Scientist: The binder covers one helix of an anti-sigma factor antagonist from Actinokineospora, along with parts of a neighbouring strand and helix.

The target is: MGPVPPRMGIRHDRTGAGGAEVPVLRLRGDIDLATRQTVDAALTVRLSRGPRLLVVDLTHVGFVGACGLTLLADAQRRARGDGGRVAVACCAPPVLRAMEVSSLLDEIAPYASVADALAANPGVSVPEQRGY

The starting design, an 82-residue minibinder, is: MSVEELVEEGLRAEEPYKEIVREGKRRGFSPDEIVEALFRASRKLRDERAGPHFGEALMEVYGDDEESIERALKAYARMDAR

Here is the predicted structure of the unmutated complex.
């Protein structure tokens, strides 16, 4: 068995009910100074497409350092500035507590799961490109 | 010239990541090769601007090529797993 597990796993999915497709950025591992560049790159790619909704799935992330919380909050602000929204799915108690201690829990406003994030944003479609 | 040499030269010259990635693609290197070289060179040269500039470069160079973007991001993530 390989002794070095991935520090950060990244996967992009599209999911939703009734034919609607919502992009989901699934992350695994920890978000810290060592992995923040990879996460930042992935967020930049997904947000640059101008989605109406992007779900960032942290349900398999065990730790988010201060730099990671800032990245998430900044992604949400950038999306709102572009007329879209980033919904964060997160359930690990250490991650939720990190948000609380950093006074970012209300701003990030995570959902317990990807399904909850989708349910709270029904009928949102994500155009693949913008026609301008 | 190797992809490593191309990328290191670009970083030392302070070229934008998008120009480095664009040149690598033009010379026929795969997204995986370019990304691995860029990651190693950025760490070696301690280039602190890597993350946001890398995402921008991928969108600029590979924009509508989702397969290449996914390959590049996965390669970048694998370099972190070391």

What does that surface offer?

Colleague: The complexes and binding outcomes here are all computed, not measured. The target's A41, A42 and V45 form a nonpolar patch, covered by binder F54, L58, M59, I69 and L73. At one end, target Q37 and T38 meet binder G51, Y76 and D80. At the other, target R46 and R49 pair with binder E66.

Scientist: Call the best design so far the reference, and make each mutation on that binder. I need something at least as good. Does L58->Y with L73->D clear that bar?

Colleague: No, it is predicted to fall short. Both leucines touch target V45, and L73 also covers A41 and A42. The design has no reliable pose. Burying aspartate's charge on that patch is probably costly, but the tyrosine may share the blame.

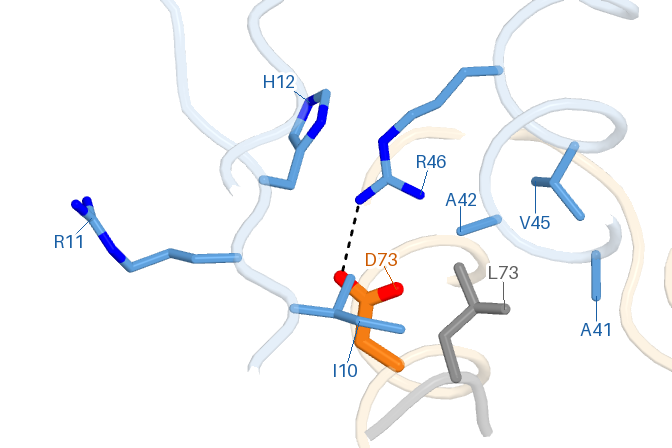
L73->D near target A41, A42 and V45, with the old side chain gray, the new one orange and target residues blue. Here and below, any dashes link polar atoms that lie close in one sampled model; the text counts only contacts that most of the models share.

Scientist: Is L73->Y with R82->W worth synthesizing for tighter binding?

Colleague: No, it is expected to bind far worse. Binder L73 sits on the nonpolar patch, while R82 only grazes target V4. Tyrosine may be too bulky there, though with paired mutations and no dependable pose, that is an inference.

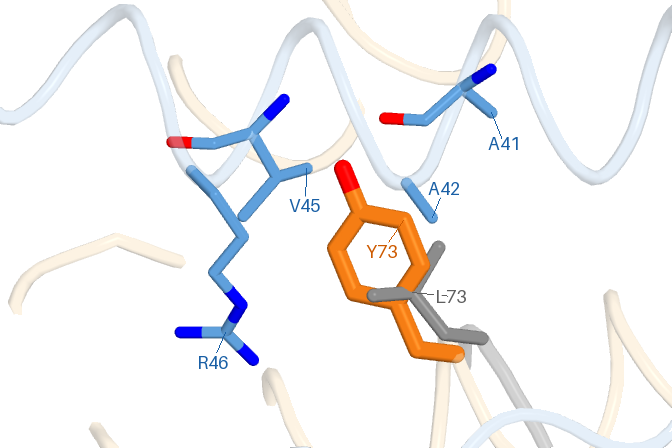
L73->Y laid onto the reference pose, near target A41, A42 and V45.

Scientist: Would D80->N tighten or loosen the grip?

Colleague: Loosen it greatly, by prediction. Binder D80 hydrogen-bonds to target T38, and the mutant cannot be placed with confidence. Asparagine can hydrogen-bond too, so that contact doesn't explain the loss in this design.

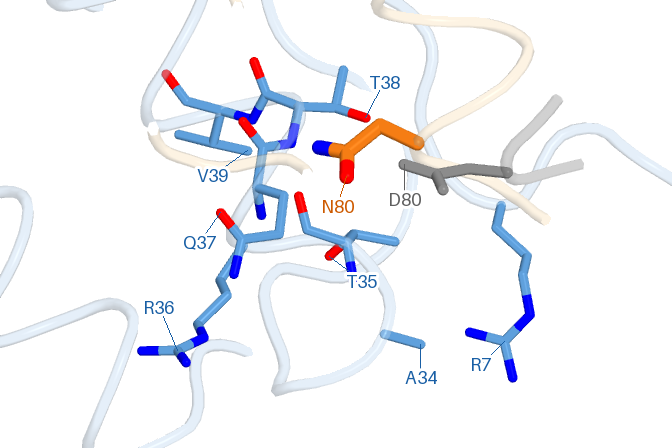
D80->N laid onto the reference pose, near target Q37 and T38.

Scientist: Predict the effect of E66->Y on complex formation.

Colleague: It is predicted to be strongly disfavoured. Binder E66 forms salt bridges with target R46 and R49. Neutral tyrosine cannot replace that charge pairing, which may be why no clear pose emerges.

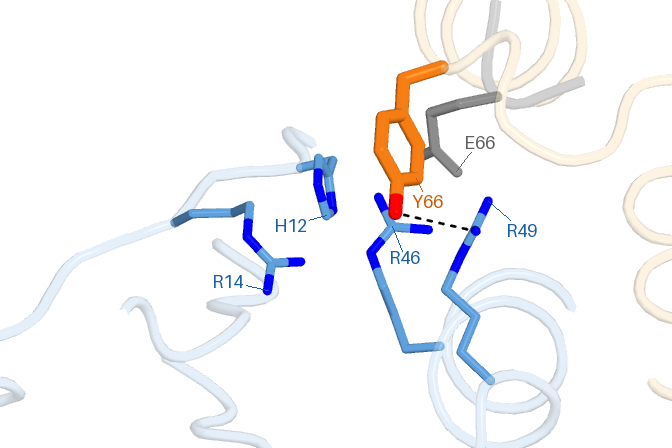
E66->Y near target R14, R46 and R49.

Scientist: Rate L73->W with A77->Q: helps, hurts, or neutral?

Colleague: Hurts badly, in the prediction. Binder L73 covers target A41, A42 and V45, and A77 lightly brushes M8, I10 and T38. Enlarging both could crowd the interface, but the new pose is too uncertain to tell.

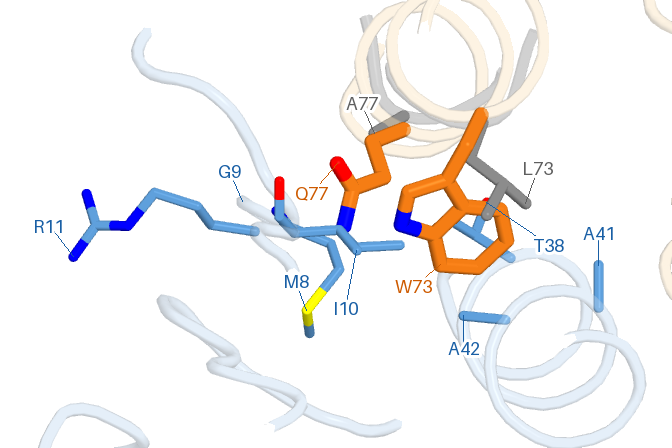
L73->W and A77->Q laid onto the reference pose, near target M8, I10, T38, A41 and A42.

Scientist: Tell me whether P52->R binds better or worse than the reference.

Colleague: Far better, as modelled, and it becomes the reference. Proline merely rests against target D40. Arginine forms a salt bridge with it and lies against T44 and R78, while the backbone of binder E48 gains hydrogen bonds to target R36 and Q37. These gains seem to outweigh the like charge of target R78 nearby.

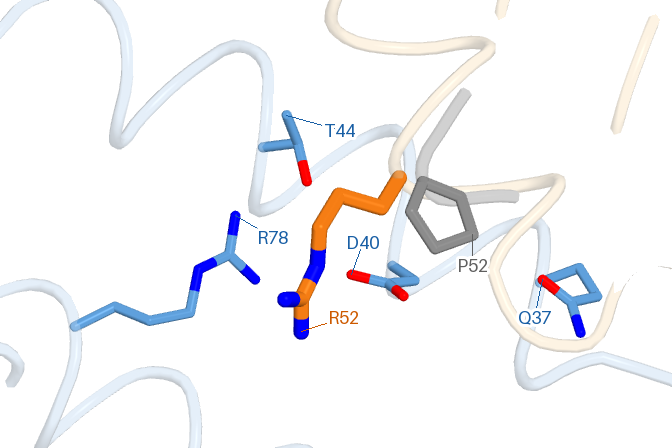
P52->R near target D40, T44 and R78.

Scientist: Does F54->K with L73->M at least match that reference?

Colleague: No, it is predicted to fall far short, with no trustworthy pose. Binder F54 skims target A41, and L73 contacts A41 and A42. Lysine brings charge near nonpolar surface, and methionine is more flexible than leucine; either could be responsible.

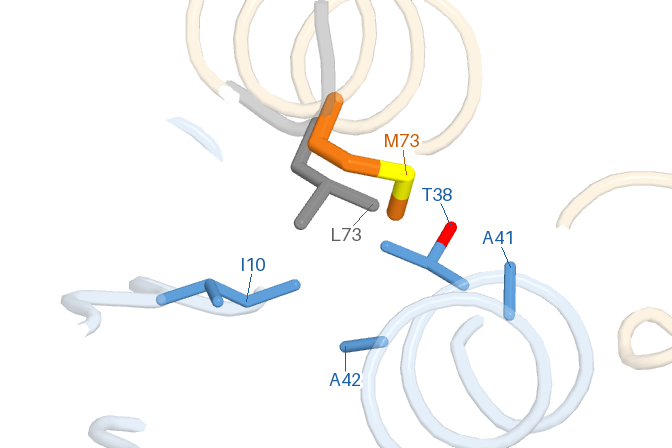
L73->M near target I10, T38, A41 and A42.

Scientist: If I want tighter binding, is Y76->M worth making?

Colleague: No, predicted binding is worse. The tyrosine lies across target Q37, T38 and A41, whereas methionine trades Q37 for A42. Binder E48 and G51 lose backbone hydrogen bonds to target R36 and Q37, respectively. Other contacts form, including binder R43 to target T38, but the ring apparently seats this end better.

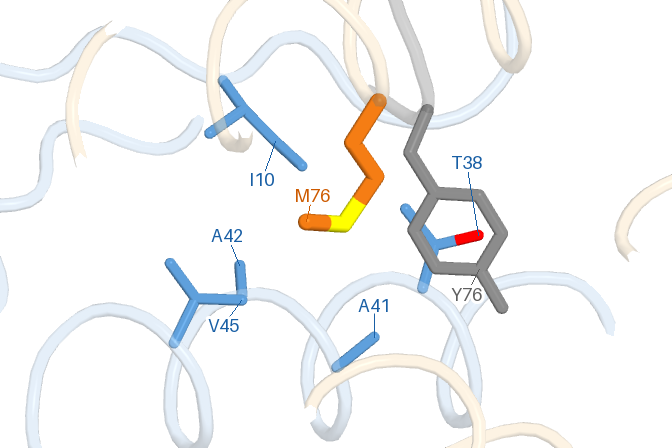
Y76->M near target T38, A41 and A42, with the old binder laid onto the new pose.

Scientist: Does R82->Q tighten the hold or loosen it?

Colleague: Neither, by prediction, so R82 stays. Neither residue keeps steady contact with the target from the binder's tip. The backbone bond from binder E48 to target R36 disappears at no evident cost.

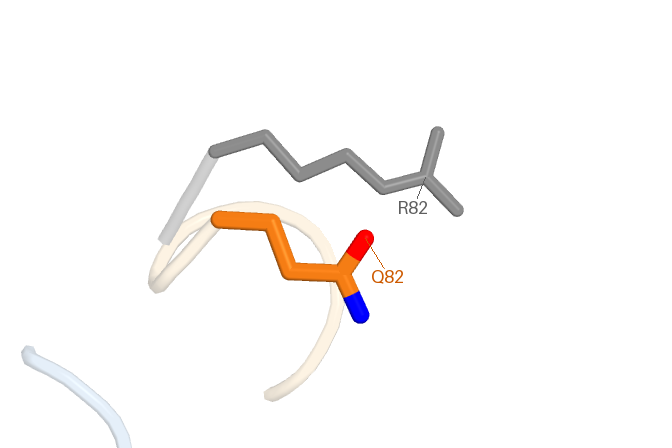
R82->Q, with no target residue close enough to draw.

Scientist: What does F54->M do to complex formation?

Colleague: It is predicted to favour it, and this design becomes the reference. Phenylalanine only grazes target A41, and methionine has no steady target contact, so the benefit looks indirect. Binder A50 gains a backbone hydrogen bond to target Q37, L73 regains V45, and R52 shifts its packing from T44 to D40. A pliable nonpolar side chain may let its neighbours settle.

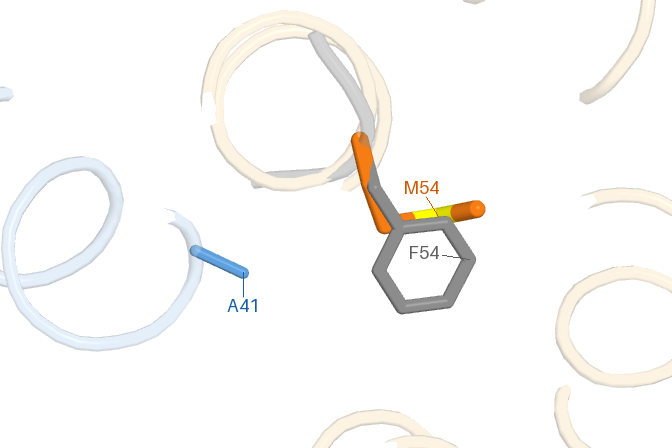
F54->M near target A41.

Scientist: Does A81->E help, hurt, or make no difference?

Colleague: It hurts predicted binding greatly. Both residues touch target P6, but elsewhere binder R52 loses its salt bridge and packing with target D40, and A50 its bond to Q37. The local contact doesn't explain those distant losses.

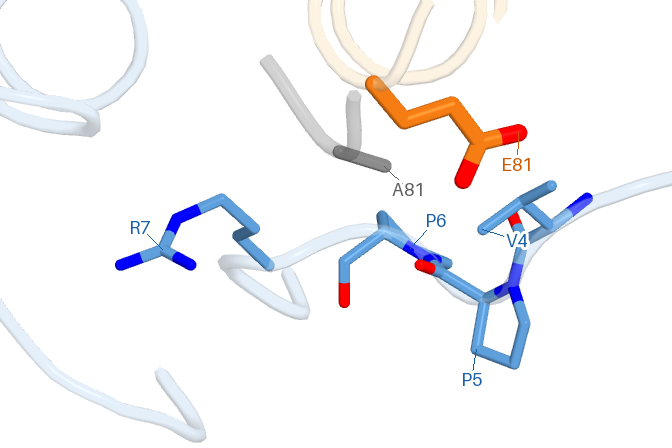
A81->E near target P5, P6 and R7.

Scientist: Is G55->I with I69->D better or worse than the reference?

Colleague: Far worse, as computed. Binder I55 presses on target T44 and V45, which glycine hardly reaches. D69 keeps isoleucine's contact with target V45 and adds a salt bridge to R49. Yet the pose shifts, and binder E48, A50 and G51 lose their backbone bonds to target Q37. Added bulk, charge beside valine, or both could be the cause.

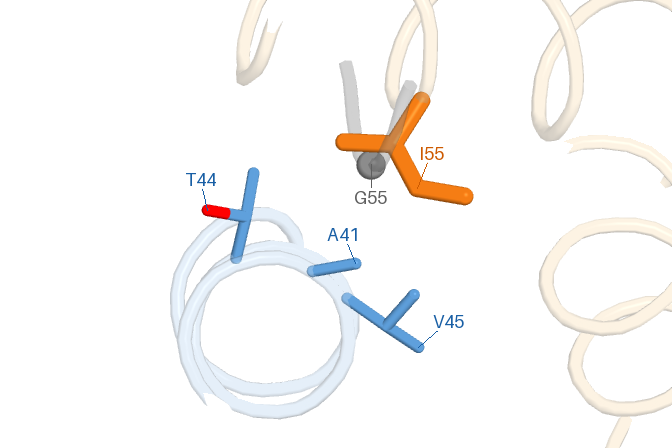
G55->I near target A41, T44 and V45.

Scientist: The reference is still my bar. Does E70->K clear it?

Colleague: No, it is expected to miss by a long way. Binder E70 forms a salt bridge with target R46. Lysine presumably turns attraction into repulsion, though there is no reliable pose to confirm it.

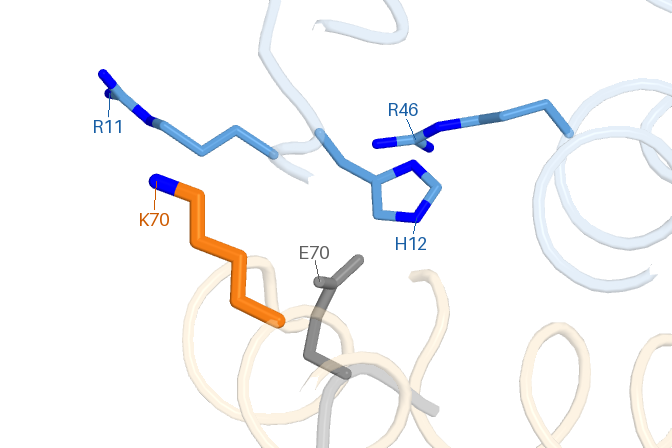
E70->K near target R11, H12 and R46.

Scientist: Is G55->A with Y76->F worth synthesizing to gain affinity?

Colleague: Probably not; predicted binding is about unchanged, and the reference stands. Alanine makes firmer contact than glycine with target A41 and T44. Phenylalanine leaves target Q37 but stays on T38 and A41, with a backbone hydrogen bond to T38. Tyrosine's hydroxyl seems dispensable in this pairing.

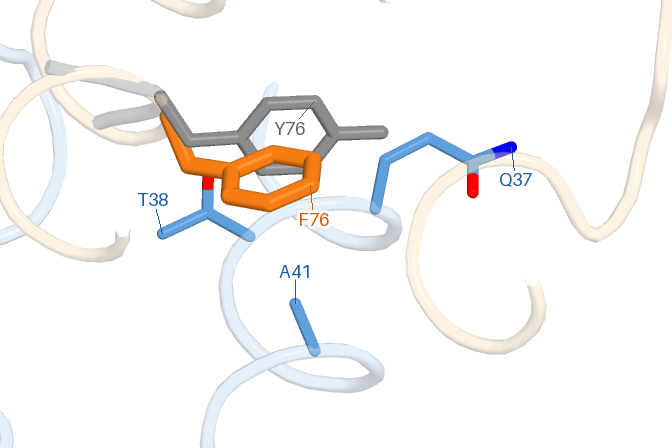
Y76->F near target Q37, T38 and A41.

Scientist: Would E48->A with A81->Q tighten or loosen the grip?

Colleague: Neither, as modelled, so the pair is not kept. Binder A48 retains the backbone bond to target Q37 and adds one to R36, neither needing glutamate's side chain. Binder Q81 keeps target P6 and reaches R7. That hints that glutamate's trouble at 81 is charge more than size.

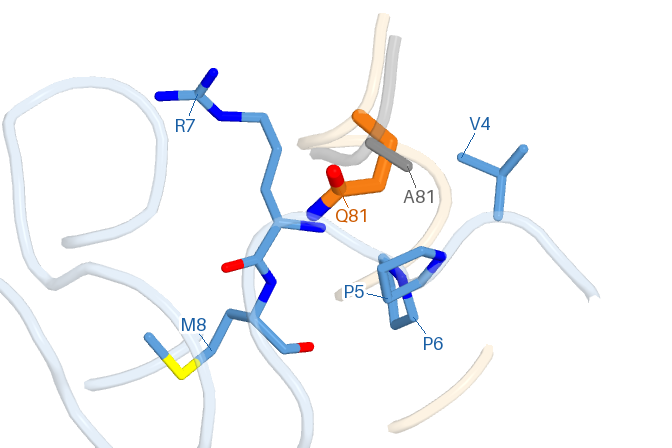
A81->Q near target P6 and R7.

Scientist: Predict how M59->A with D80->N affects complex formation.

Colleague: It is predicted to be favoured, and both mutations enter the reference. Binder M59 lies against target V45, S48 and R49, while alanine just brushes V45 and S48. N80 keeps aspartate's hydrogen bond to target T38. Binder E56 gains contact with target T44, although A50 loses Q37, E70 loses R46 and A81 loses P6. D80->N alone fares very poorly in the starting design, so context matters, but M59->A cannot be separated from the mutations already carried forward.

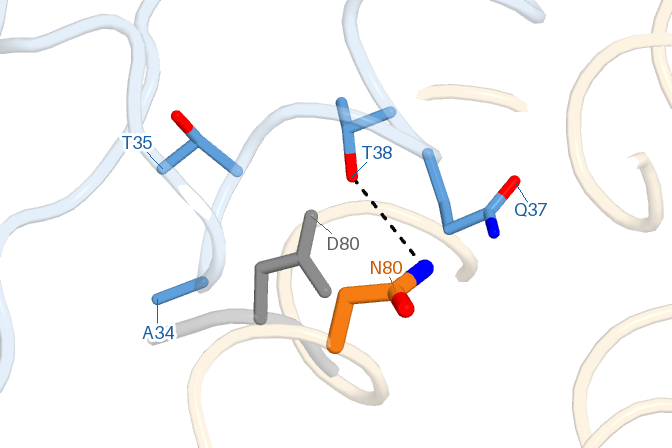
D80->N near target A34, Q37 and T38.

Scientist: How do you rate E48->M: helpful, harmful or neutral?

Colleague: Neutral, by prediction, so E48 stays. Methionine gives up the salt bridge to target R36 but preserves the backbone bonds to R36 and Q37. Again, this loop position seems to work through its main chain.

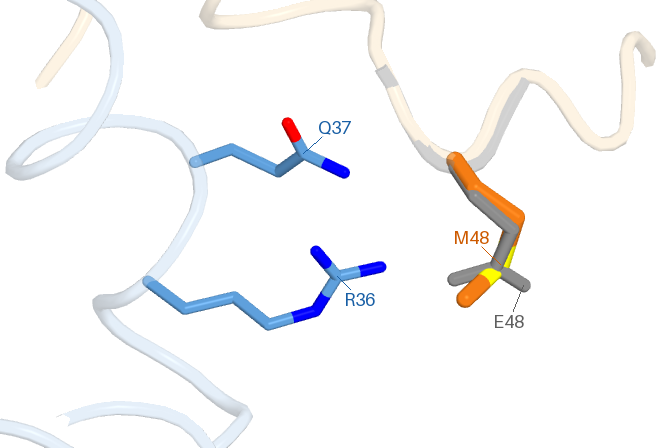
E48->M near target R36 and Q37.

Scientist: Does D47->S leave binding better or worse?

Colleague: Neither; computed binding is about equal, and the reference stands. Both loop residues only graze target Q37. Binder R52 loses its packing against target D40 without apparent penalty.

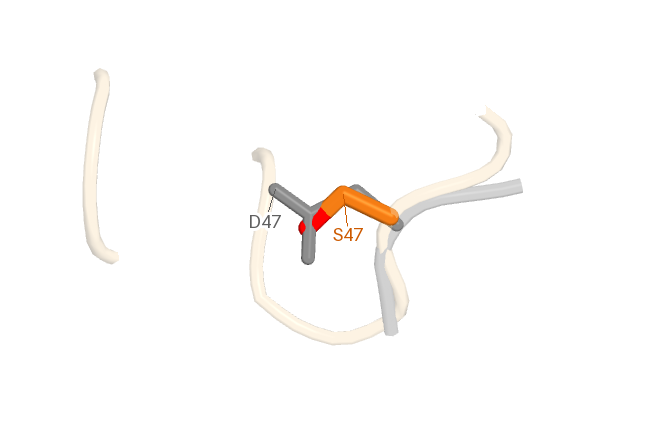
D47->S, with no target residue close enough to draw.

Scientist: Is L73->W with R78->E at least as good as the reference?

Colleague: No, it is predicted to fall far short. Tryptophan keeps target A41 and A42 but leaves V45 for I10, H12 and T38, and binder Y76 loses target Q37. Binder position 78 has no steady target contact either way. That suggests tryptophan fits poorly, although the charge reversal could act indirectly.

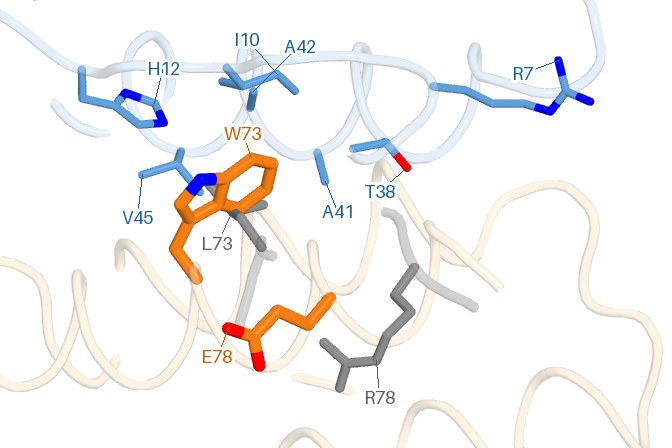
L73->W and R78->E, with target I10, H12, T38, A41, A42 and V45.

Scientist: Which design is best overall?

Colleague: The one carrying P52->R, F54->M, M59->A and D80->N. It is predicted to bind far better than the start, with a confidently modelled interface.

Its sequence is: MSVEELVEEGLRAEEPYKEIVREGKRRGFSPDEIVEALFRASRKLRDERAGRHMGEALAEVYGDDEESIERALKAYARMNAR

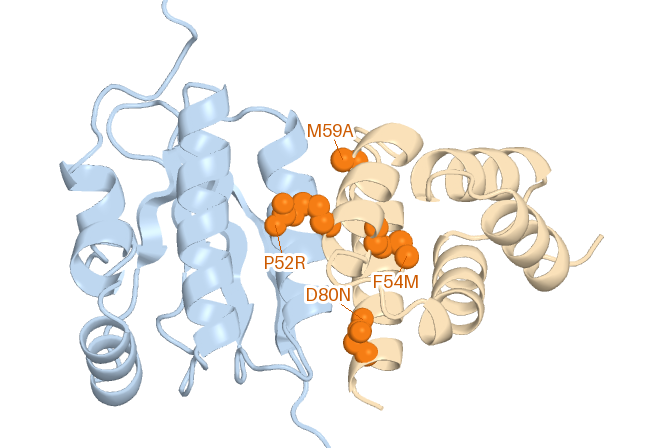
The whole final complex, with the target pale blue, the binder pale orange and side chains that differ from the start as orange spheres.

Scientist: So what does this target want from a binder?

Colleague: The predictions favour moderately sized nonpolar side chains on its central patch: binder L73 over target A41, A42 and V45, and I69 on V45. They favour an aromatic ring at binder 76, against target T38 and A41. Around that centre they favour complementary charge, with binder R52 pairing with target D40 and D74, and binder E66 with target R46. Backbone bonds from binder 48 and 51 hold the target's R36 and Q37 end, while binder 80 hydrogen-bonds to T38, as aspartate or asparagine depending on context. Methionine suits binder 54, and alanine at 59 works alongside N80.

They argue against removing the negative charge at binder 66, reversing it at 70, or adding one at 81. Also avoid replacing L73, or combining bulk at 55 with charge at 69, though those warnings rest entirely on paired mutations.